User: The target is a DUF2258 domain-containing protein from Thermoprotei: MSAEEINRDMERAQEYEVTTSRVSPLGENRFELSTGIIIAARFADKLRRVALVSLSRIVDREIIIRDISELNKELFNKLTEMKIGKLDLVKIVVEARYNREEKKLHFENVKITRYYTEEQCRAMNSTLSEENEKLRKELEKIKATLEQLTKSI

The starting nanobody is: QVQLVESGGGLVQPGGSLRLSCAASGFTLSSYSMGWFRQDPGKEREFVAALYSSGGSTAYADSVKGRFTISRDNAKNTLYLQMNNPKPEDTAVYYCARVFLFNGIPSRSQYKYWGQGTQVTVSS

Predicted complex (target, then binder):
Amino acid sequence: MSAEEINRDMERAQEYEVTTSRVSPLGENRFELSTGIIIAARFADKLRRVALVSLSRIVDREIIIRDISELNKELFNKLTEMKIGKLDLVKIVVEARYNREEKKLHFENVKITRYYTEEQCRAMNSTLSEENEKLRKELEKIKATLEQLTKSI
Amino acid sequence: QVQLVESGGGLVQPGGSLRLSCAASGFTLSSYSMGWFRQDPGKEREFVAALYSSGGSTAYADSVKGRFTISRDNAKNTLYLQMNNPKPEDTAVYYCARVFLFNGIPSRSQYKYWGQGTQVTVSS
Repeated sequence: MSAEEINRDMERAQEYEVTTSRVSPLGENRFELSTGIIIAARFADKLRRVALVSLSRIVDREIIIRDISELNKELFNKLTEMKIGKLDLVKIVVEARYNREEKKLHFENVKITRYYTEEQCRAMNSTLSEENEKLRKELEKIKATLEQLTKSI
Repeated sequence: QVQLVESGGGLVQPGGSLRLSCAASGFTLSSYSMGWFRQDPGKEREFVAALYSSGGSTAYADSVKGRFTISRDNAKNTLYLQMNNPKPEDTAVYYCARVFLFNGIPSRSQYKYWGQGTQVTVSS
């Protein structure tokens, strides 16, 4: 992938980030953190920034940095397991809860969504269209064979 | 130093019961969502049960619902799996681990160590 293609994908991810990134309260000391749609390679920095902006009023920055770092290690392993590449578009949404007595952020419910560009979608559709055409041609051959056998009776 | 030690496995008859234990050291077990997973030789690990730290809610694989119960004892820092009415299909090595929900699917943590497991064999 060329540097120009990488930059274009990053620009599109930044546009989606502006429109989709957010933090929402889920109840007492519970928050939903979202990267928005972003290039996978930038997930860790983005999630840390979202958490710092959104949670610093109630959680010490050192706790946020410590606990987000642990979460990011888990996410890296999960993205690798899902075969999500560095330049793939993803949205990561995490439920966070702060426990004041333990001085700890808990992260339990993670939603990872893979997104495809229009170019990727067109390539996938072309492959499916080619497979469908091959199957259609095979069916026509089978029909022709059956017609020949019927004449032979 | 984080350690999880599973115990309580063994041979059990169908319809009997068995209780697995997972002793945690190096961390407070109730601060994390914890779960049980199992693996047959040559197969991928399978989720069995989870106990979530927020609110203490539980989740179970469909294959064990109504038969297995996950619990913990905070004073002993120990997680349990009560296995009632086991079936031959429940034969596996059982592991405890931290759990996350990824896309609604409970998954074991790959960042922290987990133990060697405990073998459960249900006679046919």

Where does it sit?

Expert: The binder's CDR3 loop lies between a target helix carrying E74 and K78 and a target strand running through F107 to I112, pairing with that strand's backbone. CDR1 and CDR2 reach target E102, K104 and E108. Numbering is sequential along each chain, without an antibody scheme. All structures and outcomes here are computed, not measured.

User: What do the binder substitutions R98->Y and F100->E do?

Expert: In CDR3, R98 has no stable contact, while F100 rests against target E74 and F107. Predicted binding is greatly reduced, and no reliable pose emerges. A carboxylate beside target E74 probably exchanges packing for repulsion.

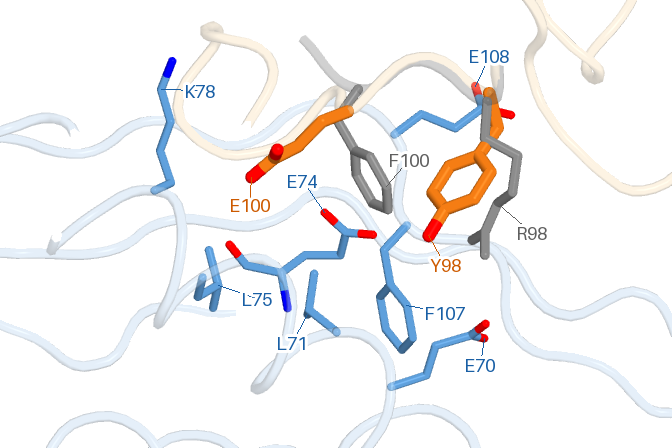
F100->E and R98->Y overlaid on the parent pose near target E74 and F107, with old side chains gray, new ones orange and target residues blue. These views use one predicted model apiece and draw its polar contacts as dashes; only those that persist from model to model count as bonds in the text.

User: And S33->K, F100->K and L101->M?

Expert: S33 in CDR1 grazes target E108, F100 meets target E74 and F107, and L101 pairs with the backbone of target E108 and V110. The variant ranks far lower, with no dependable placement. Both charges at binder position 100 now accompany losses, suggesting a nonpolar preference, though neither is tested alone.

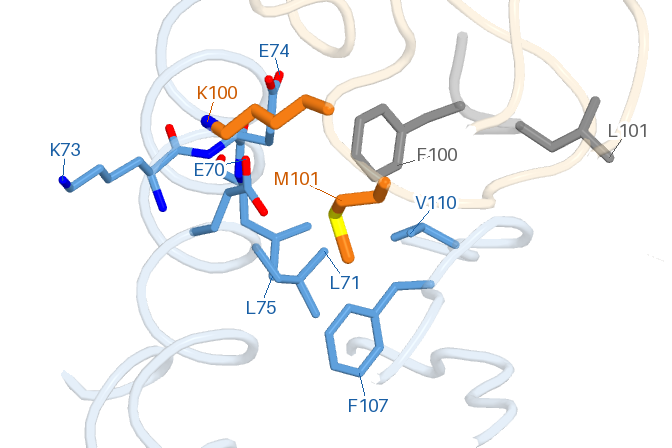
L101->M and F100->K overlaid on the parent pose near target E74, F107 and V110.

User: What about Y52->R with F100->L?

Expert: Y52 in CDR2 has no lasting partner, and F100 still lies against target E74 and F107. Predicted binding is improved, and this becomes the parent sequence. In a shifted pose, R52 forms a salt bridge with target E95, and L100 lies along target F107 through V110. The charge pair, the smaller hydrophobic side chain or both may be responsible.

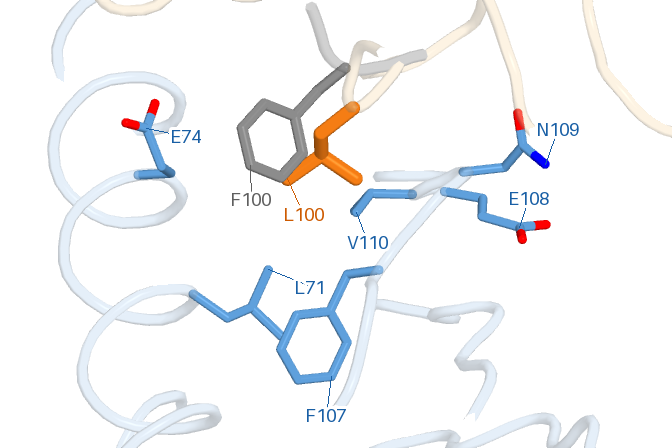
F100->L beside target E74 and F107 through V110.

User: How do S54->N, R98->Y, L100->N and N103->Q fare?

Expert: S54 hydrogen-bonds to target R30, R98 brushes target E102 and H106, L100 lines the strand, and N103 bonds to the backbone of target V110 and I112. This is a much poorer predicted binder, with an uncertain pose. A polar amide at position 100 may spoil the packing, but the four effects cannot be separated.

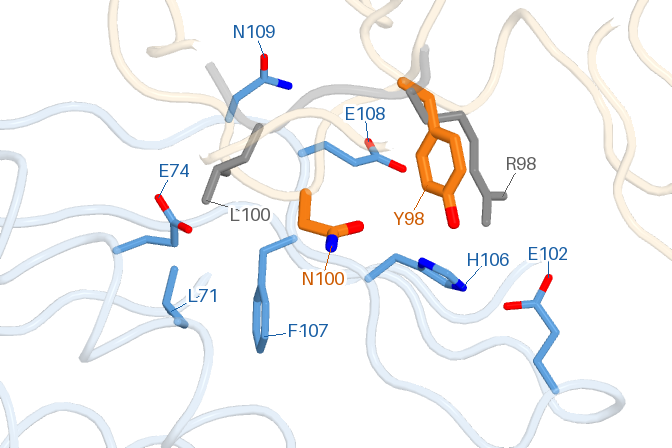
L100->N and R98->Y overlaid on the parent pose near target E74, H106 and F107.

User: What happens with S31->G and L100->D?

Expert: S31 hydrogen-bonds to target E28 and R97, and L100 covers target F107 through V110. The pair is predicted to weaken binding sharply, leaving no trustworthy pose. Aspartate is probably costly to bury near target E74, while glycine removes a hydroxyl and may loosen CDR1.

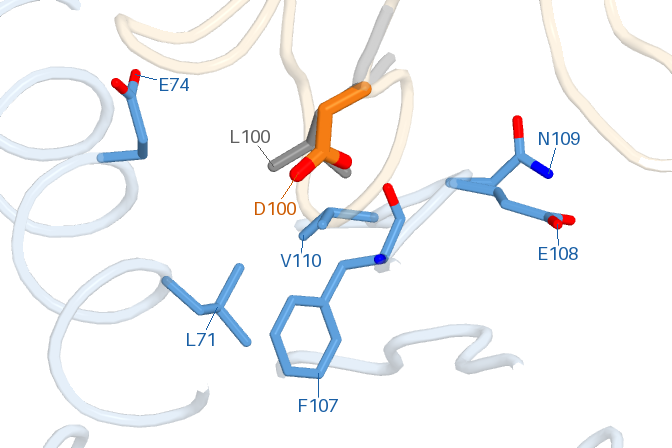
L100->D overlaid on the parent pose near target L71, E74 and F107.

User: And R52->S with S54->D, both in CDR2?

Expert: R52 pairs with target E95 and touches target N109, while S54 bonds to target R30. This step ranks far lower, and its geometry is unresolved. Removing a positive charge and adding a negative one plausibly sets the loop against target E95 and E108.

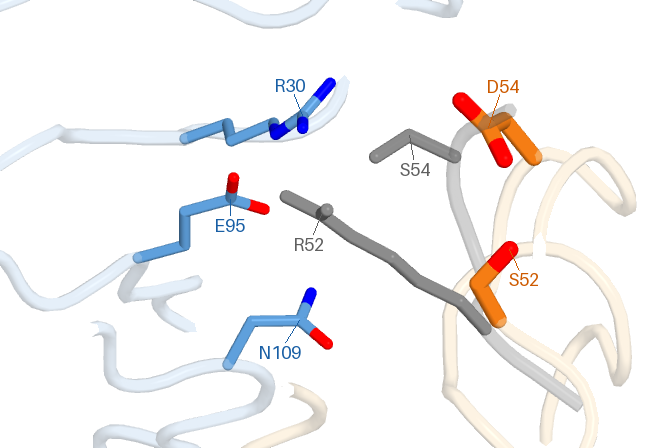
R52->S and S54->D overlaid on the parent pose near target R30, E95 and N109.

User: What follows from Y32->W, R52->Y and S53->K?

Expert: Y32 leans on target R97 and H106, R52 pairs with target E95, and S53 bonds to target E108. The combination is predicted to strengthen binding and becomes the parent sequence. As the pose moves, W32 adds packing against target E108, and K53 forms a salt bridge to it, despite lying near the positive target R30 and R97. Y52 has no steady partner, so K53 may take over as the loop's link to the acidic surface.

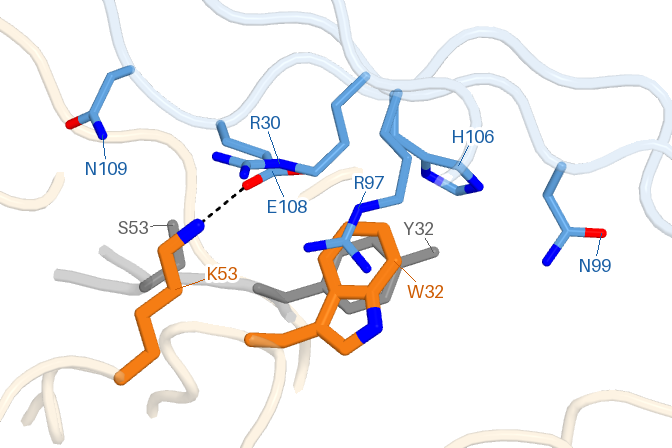
Y32->W and S53->K beside target R30, R97, H106 and E108.

User: How about W32->D, F102->V and Y113->D?

Expert: W32 contacts target R97, H106 and E108. F102 sits between the helix and strand, touching target L75, K78, V110 and I112, and Y113 meets target E102, K104 and H106. Predicted binding is severely reduced, with no credible pose. Replacing three aromatic side chains with small ones probably strips away too much packing.

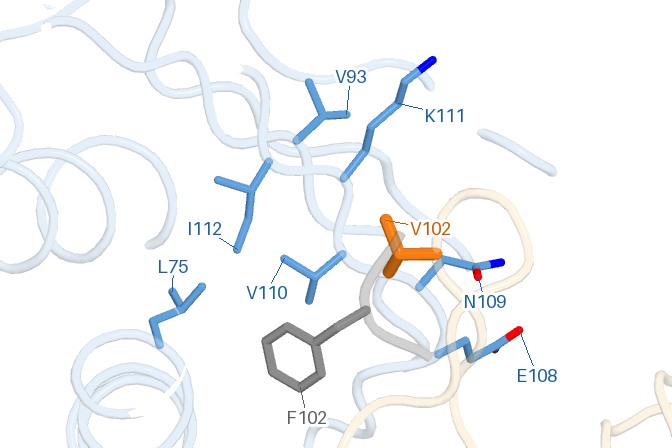
F102->V overlaid on the parent pose near target L75, V110 and I112.

User: What do W32->Y, L100->F and R108->K give?

Expert: W32 touches target R97, H106 and E108, L100 lines target F107 through N109, and binder R108 has no stable contact. The result ranks far lower and cannot be placed reliably. The contacts do not explain so large a loss, since Y32 and F100 both occur in the starting design.

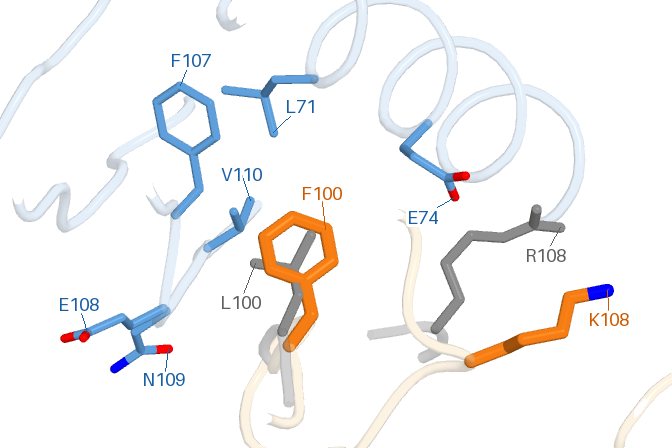
L100->F and R108->K with target L71, E74 and F107.

User: And Y52->R, K53->S, L101->W and F102->Y?

Expert: Y52 lacks a partner, K53 pairs with target E108, L101 runs along the strand by target N109, and F102 spans helix and strand. This is a better predicted binder, and all four substitutions enter the parent sequence. The pose shifts, with R52 taking the salt bridge to target E108 and bonding to target N109. W101 keeps the backbone pairing and adds packing against target E108, while Y102 retains target K78, V110 and I112. The relocated charge and broader strand coverage may help, but no substitution is isolated.

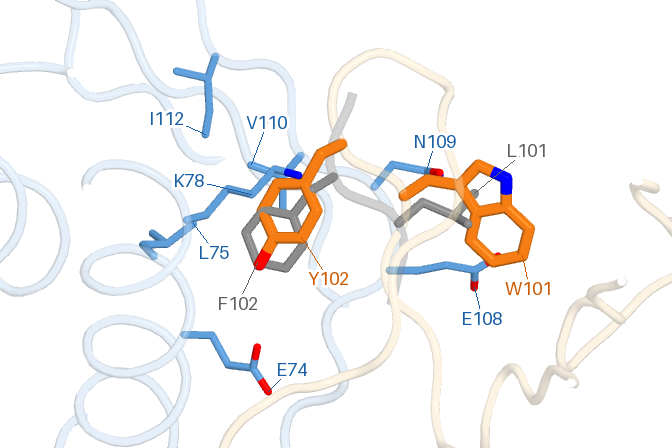
F102->Y and L101->W beside target K78, E108, V110 and I112.

User: What about S31->R, G55->S and S107->G?

Expert: S31 bonds to target R97 and E102, G55 has no regular contact, and S107 grazes target K78. Predicted binding is much reduced, without a clear pose. Arginine may crowd CDR1, or the glycine changes may alter loop shapes.

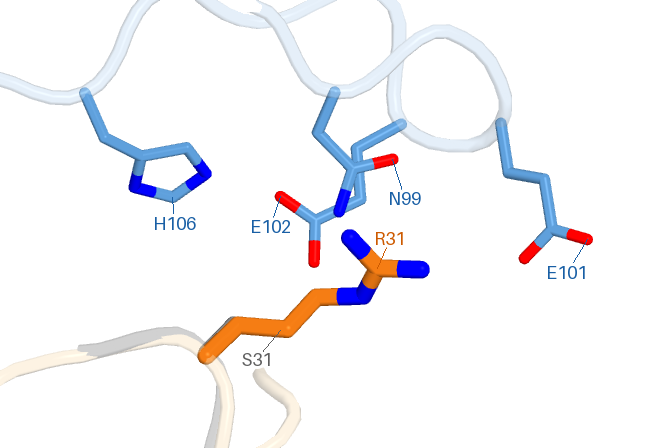
S31->R overlaid on the parent pose near target N99, E102 and H106.

User: How does Y102->F with R108->T compare?

Expert: Y102 rests on target K78, V110 and I112, and R108 only brushes target E74. This step ranks lower. F102 keeps those partners, while T108 has no steady one. Losing the hydroxyl or a positive charge near target E74 could matter, but the contacts do not settle it.

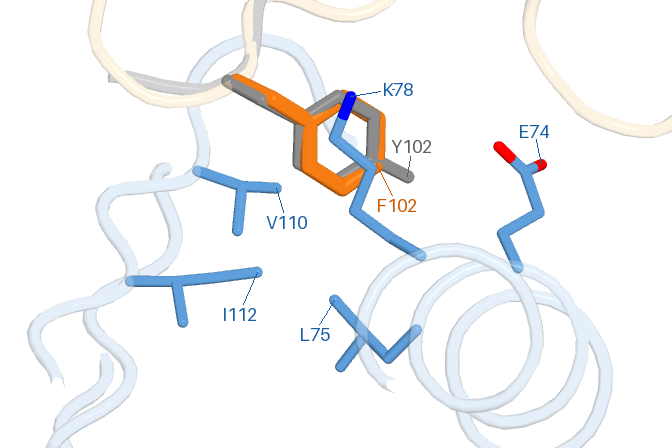
Y102->F beside target K78, V110 and I112.

User: And R52->I, L100->R and Y102->W?

Expert: R52 engages target E108 and N109, L100 now touches target E74 and F107, and Y102 meets target K78, V110 and I112. The variant is a far poorer predicted binder, with no reliable placement. It removes a salt bridge and again puts a charge at position 100, either of which could contribute.

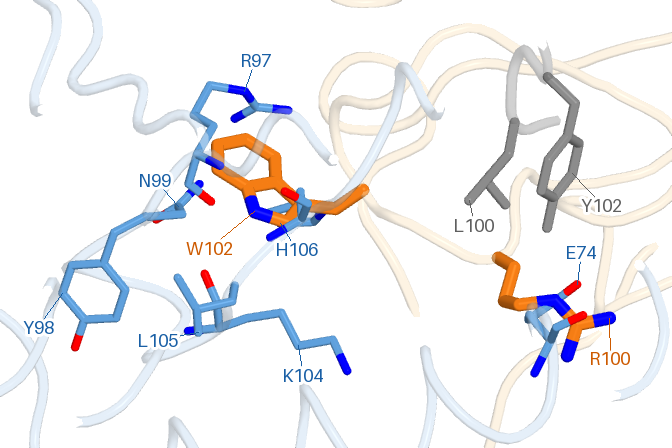
Y102->W and L100->R overlaid on the parent pose, with target E74, R97, K104 and H106.

User: What does L100->F with Y102->F do?

Expert: L100 lies against target E74 and F107, and Y102 against target K78, V110 and I112. The substitutions are predicted to weaken binding. F100 contacts target L71 and E74 on the helix, while target E108 loses its salt bridge to binder R52 and its backbone bond to binder W101. The bulkier residue at position 100 may draw CDR3 away from the strand.

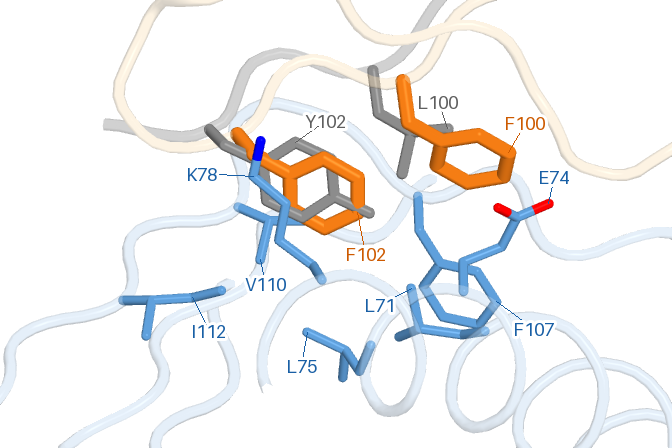
Y102->F and L100->F beside target L71, E74, K78 and F107.

User: And W101->L with Y102->F?

Expert: W101 covers target E108 and N109, and Y102 touches target K78, V110 and I112. Predicted binding is reduced. In a shifted pose, L101 keeps the backbone bonds but loses the packing, F102 leaves target I112, and binder R52 switches from target E108 to E95. Tryptophan may help seat the loop, although every step that removes Y102 also ranks lower.

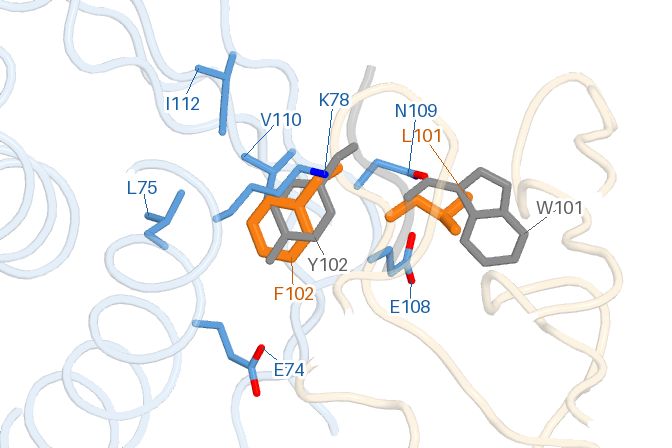
Y102->F and W101->L beside target K78, E108, N109 and I112.

User: What about R52->L, S54->F and Q110->Y?

Expert: R52 bonds to target E108 and N109, S54 skims target R30, and the backbone of Q110 bonds to target E74. This variant ranks far lower, with its pose undetermined. Hydrophobic replacements in CDR2 probably suit that charged patch poorly, and the tyrosine's role is unclear.

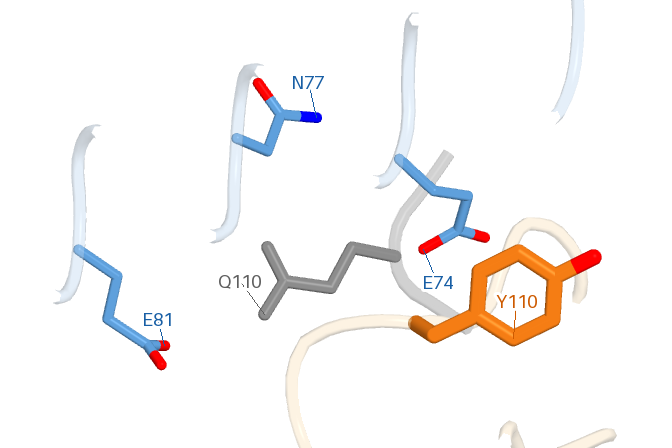
Q110->Y overlaid on the parent pose near target E74, N77 and E81.

User: Which design ranks highest overall?

Expert: It carries Y32->W, Y52->R, F100->L, L101->W and F102->Y: QVQLVESGGGLVQPGGSLRLSCAASGFTLSSWSMGWFRQDPGKEREFVAALRSSGGSTAYADSVKGRFTISRDNAKNTLYLQMNNPKPEDTAVYYCARVLWYNGIPSRSQYKYWGQGTQVTVSS

It is a far better predicted binder than the start, with moderate confidence in the modelled interface.

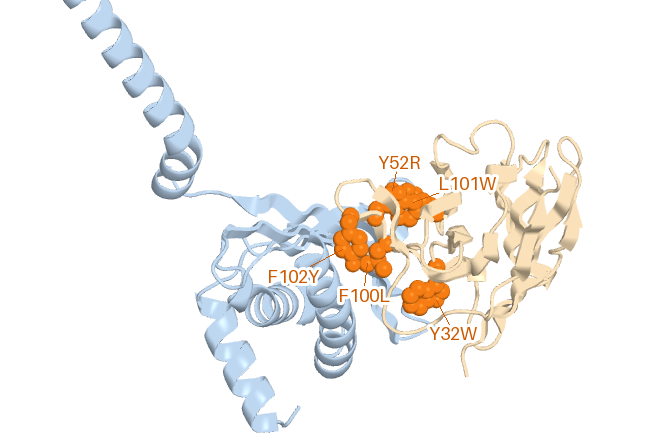
The final complex, with the target pale blue, the binder pale orange and side chains that differ from the start as orange spheres.

User: What does this target want from a binder?

Expert: The predictions favor a CDR3 whose positions 101 and 103 pair with the backbone of target E108 and V110, while binder S109, Q110 and Y111 hold the helix at target E74. They favor leucine at binder position 100, tryptophan at 101 over the strand, and tyrosine at 102 against target K78, V110 and I112. Outside CDR3, they favor a large aromatic at binder position 32 beside target H106, and a positive CDR2 side chain within reach of target E108 or E95.

They disfavor charged or polar residues at binder position 100, a CDR2 that trades its positive charge for acidic or hydrophobic groups, and small replacements for the contacting aromatics. Because every step combines substitutions, each single-position preference remains an inference.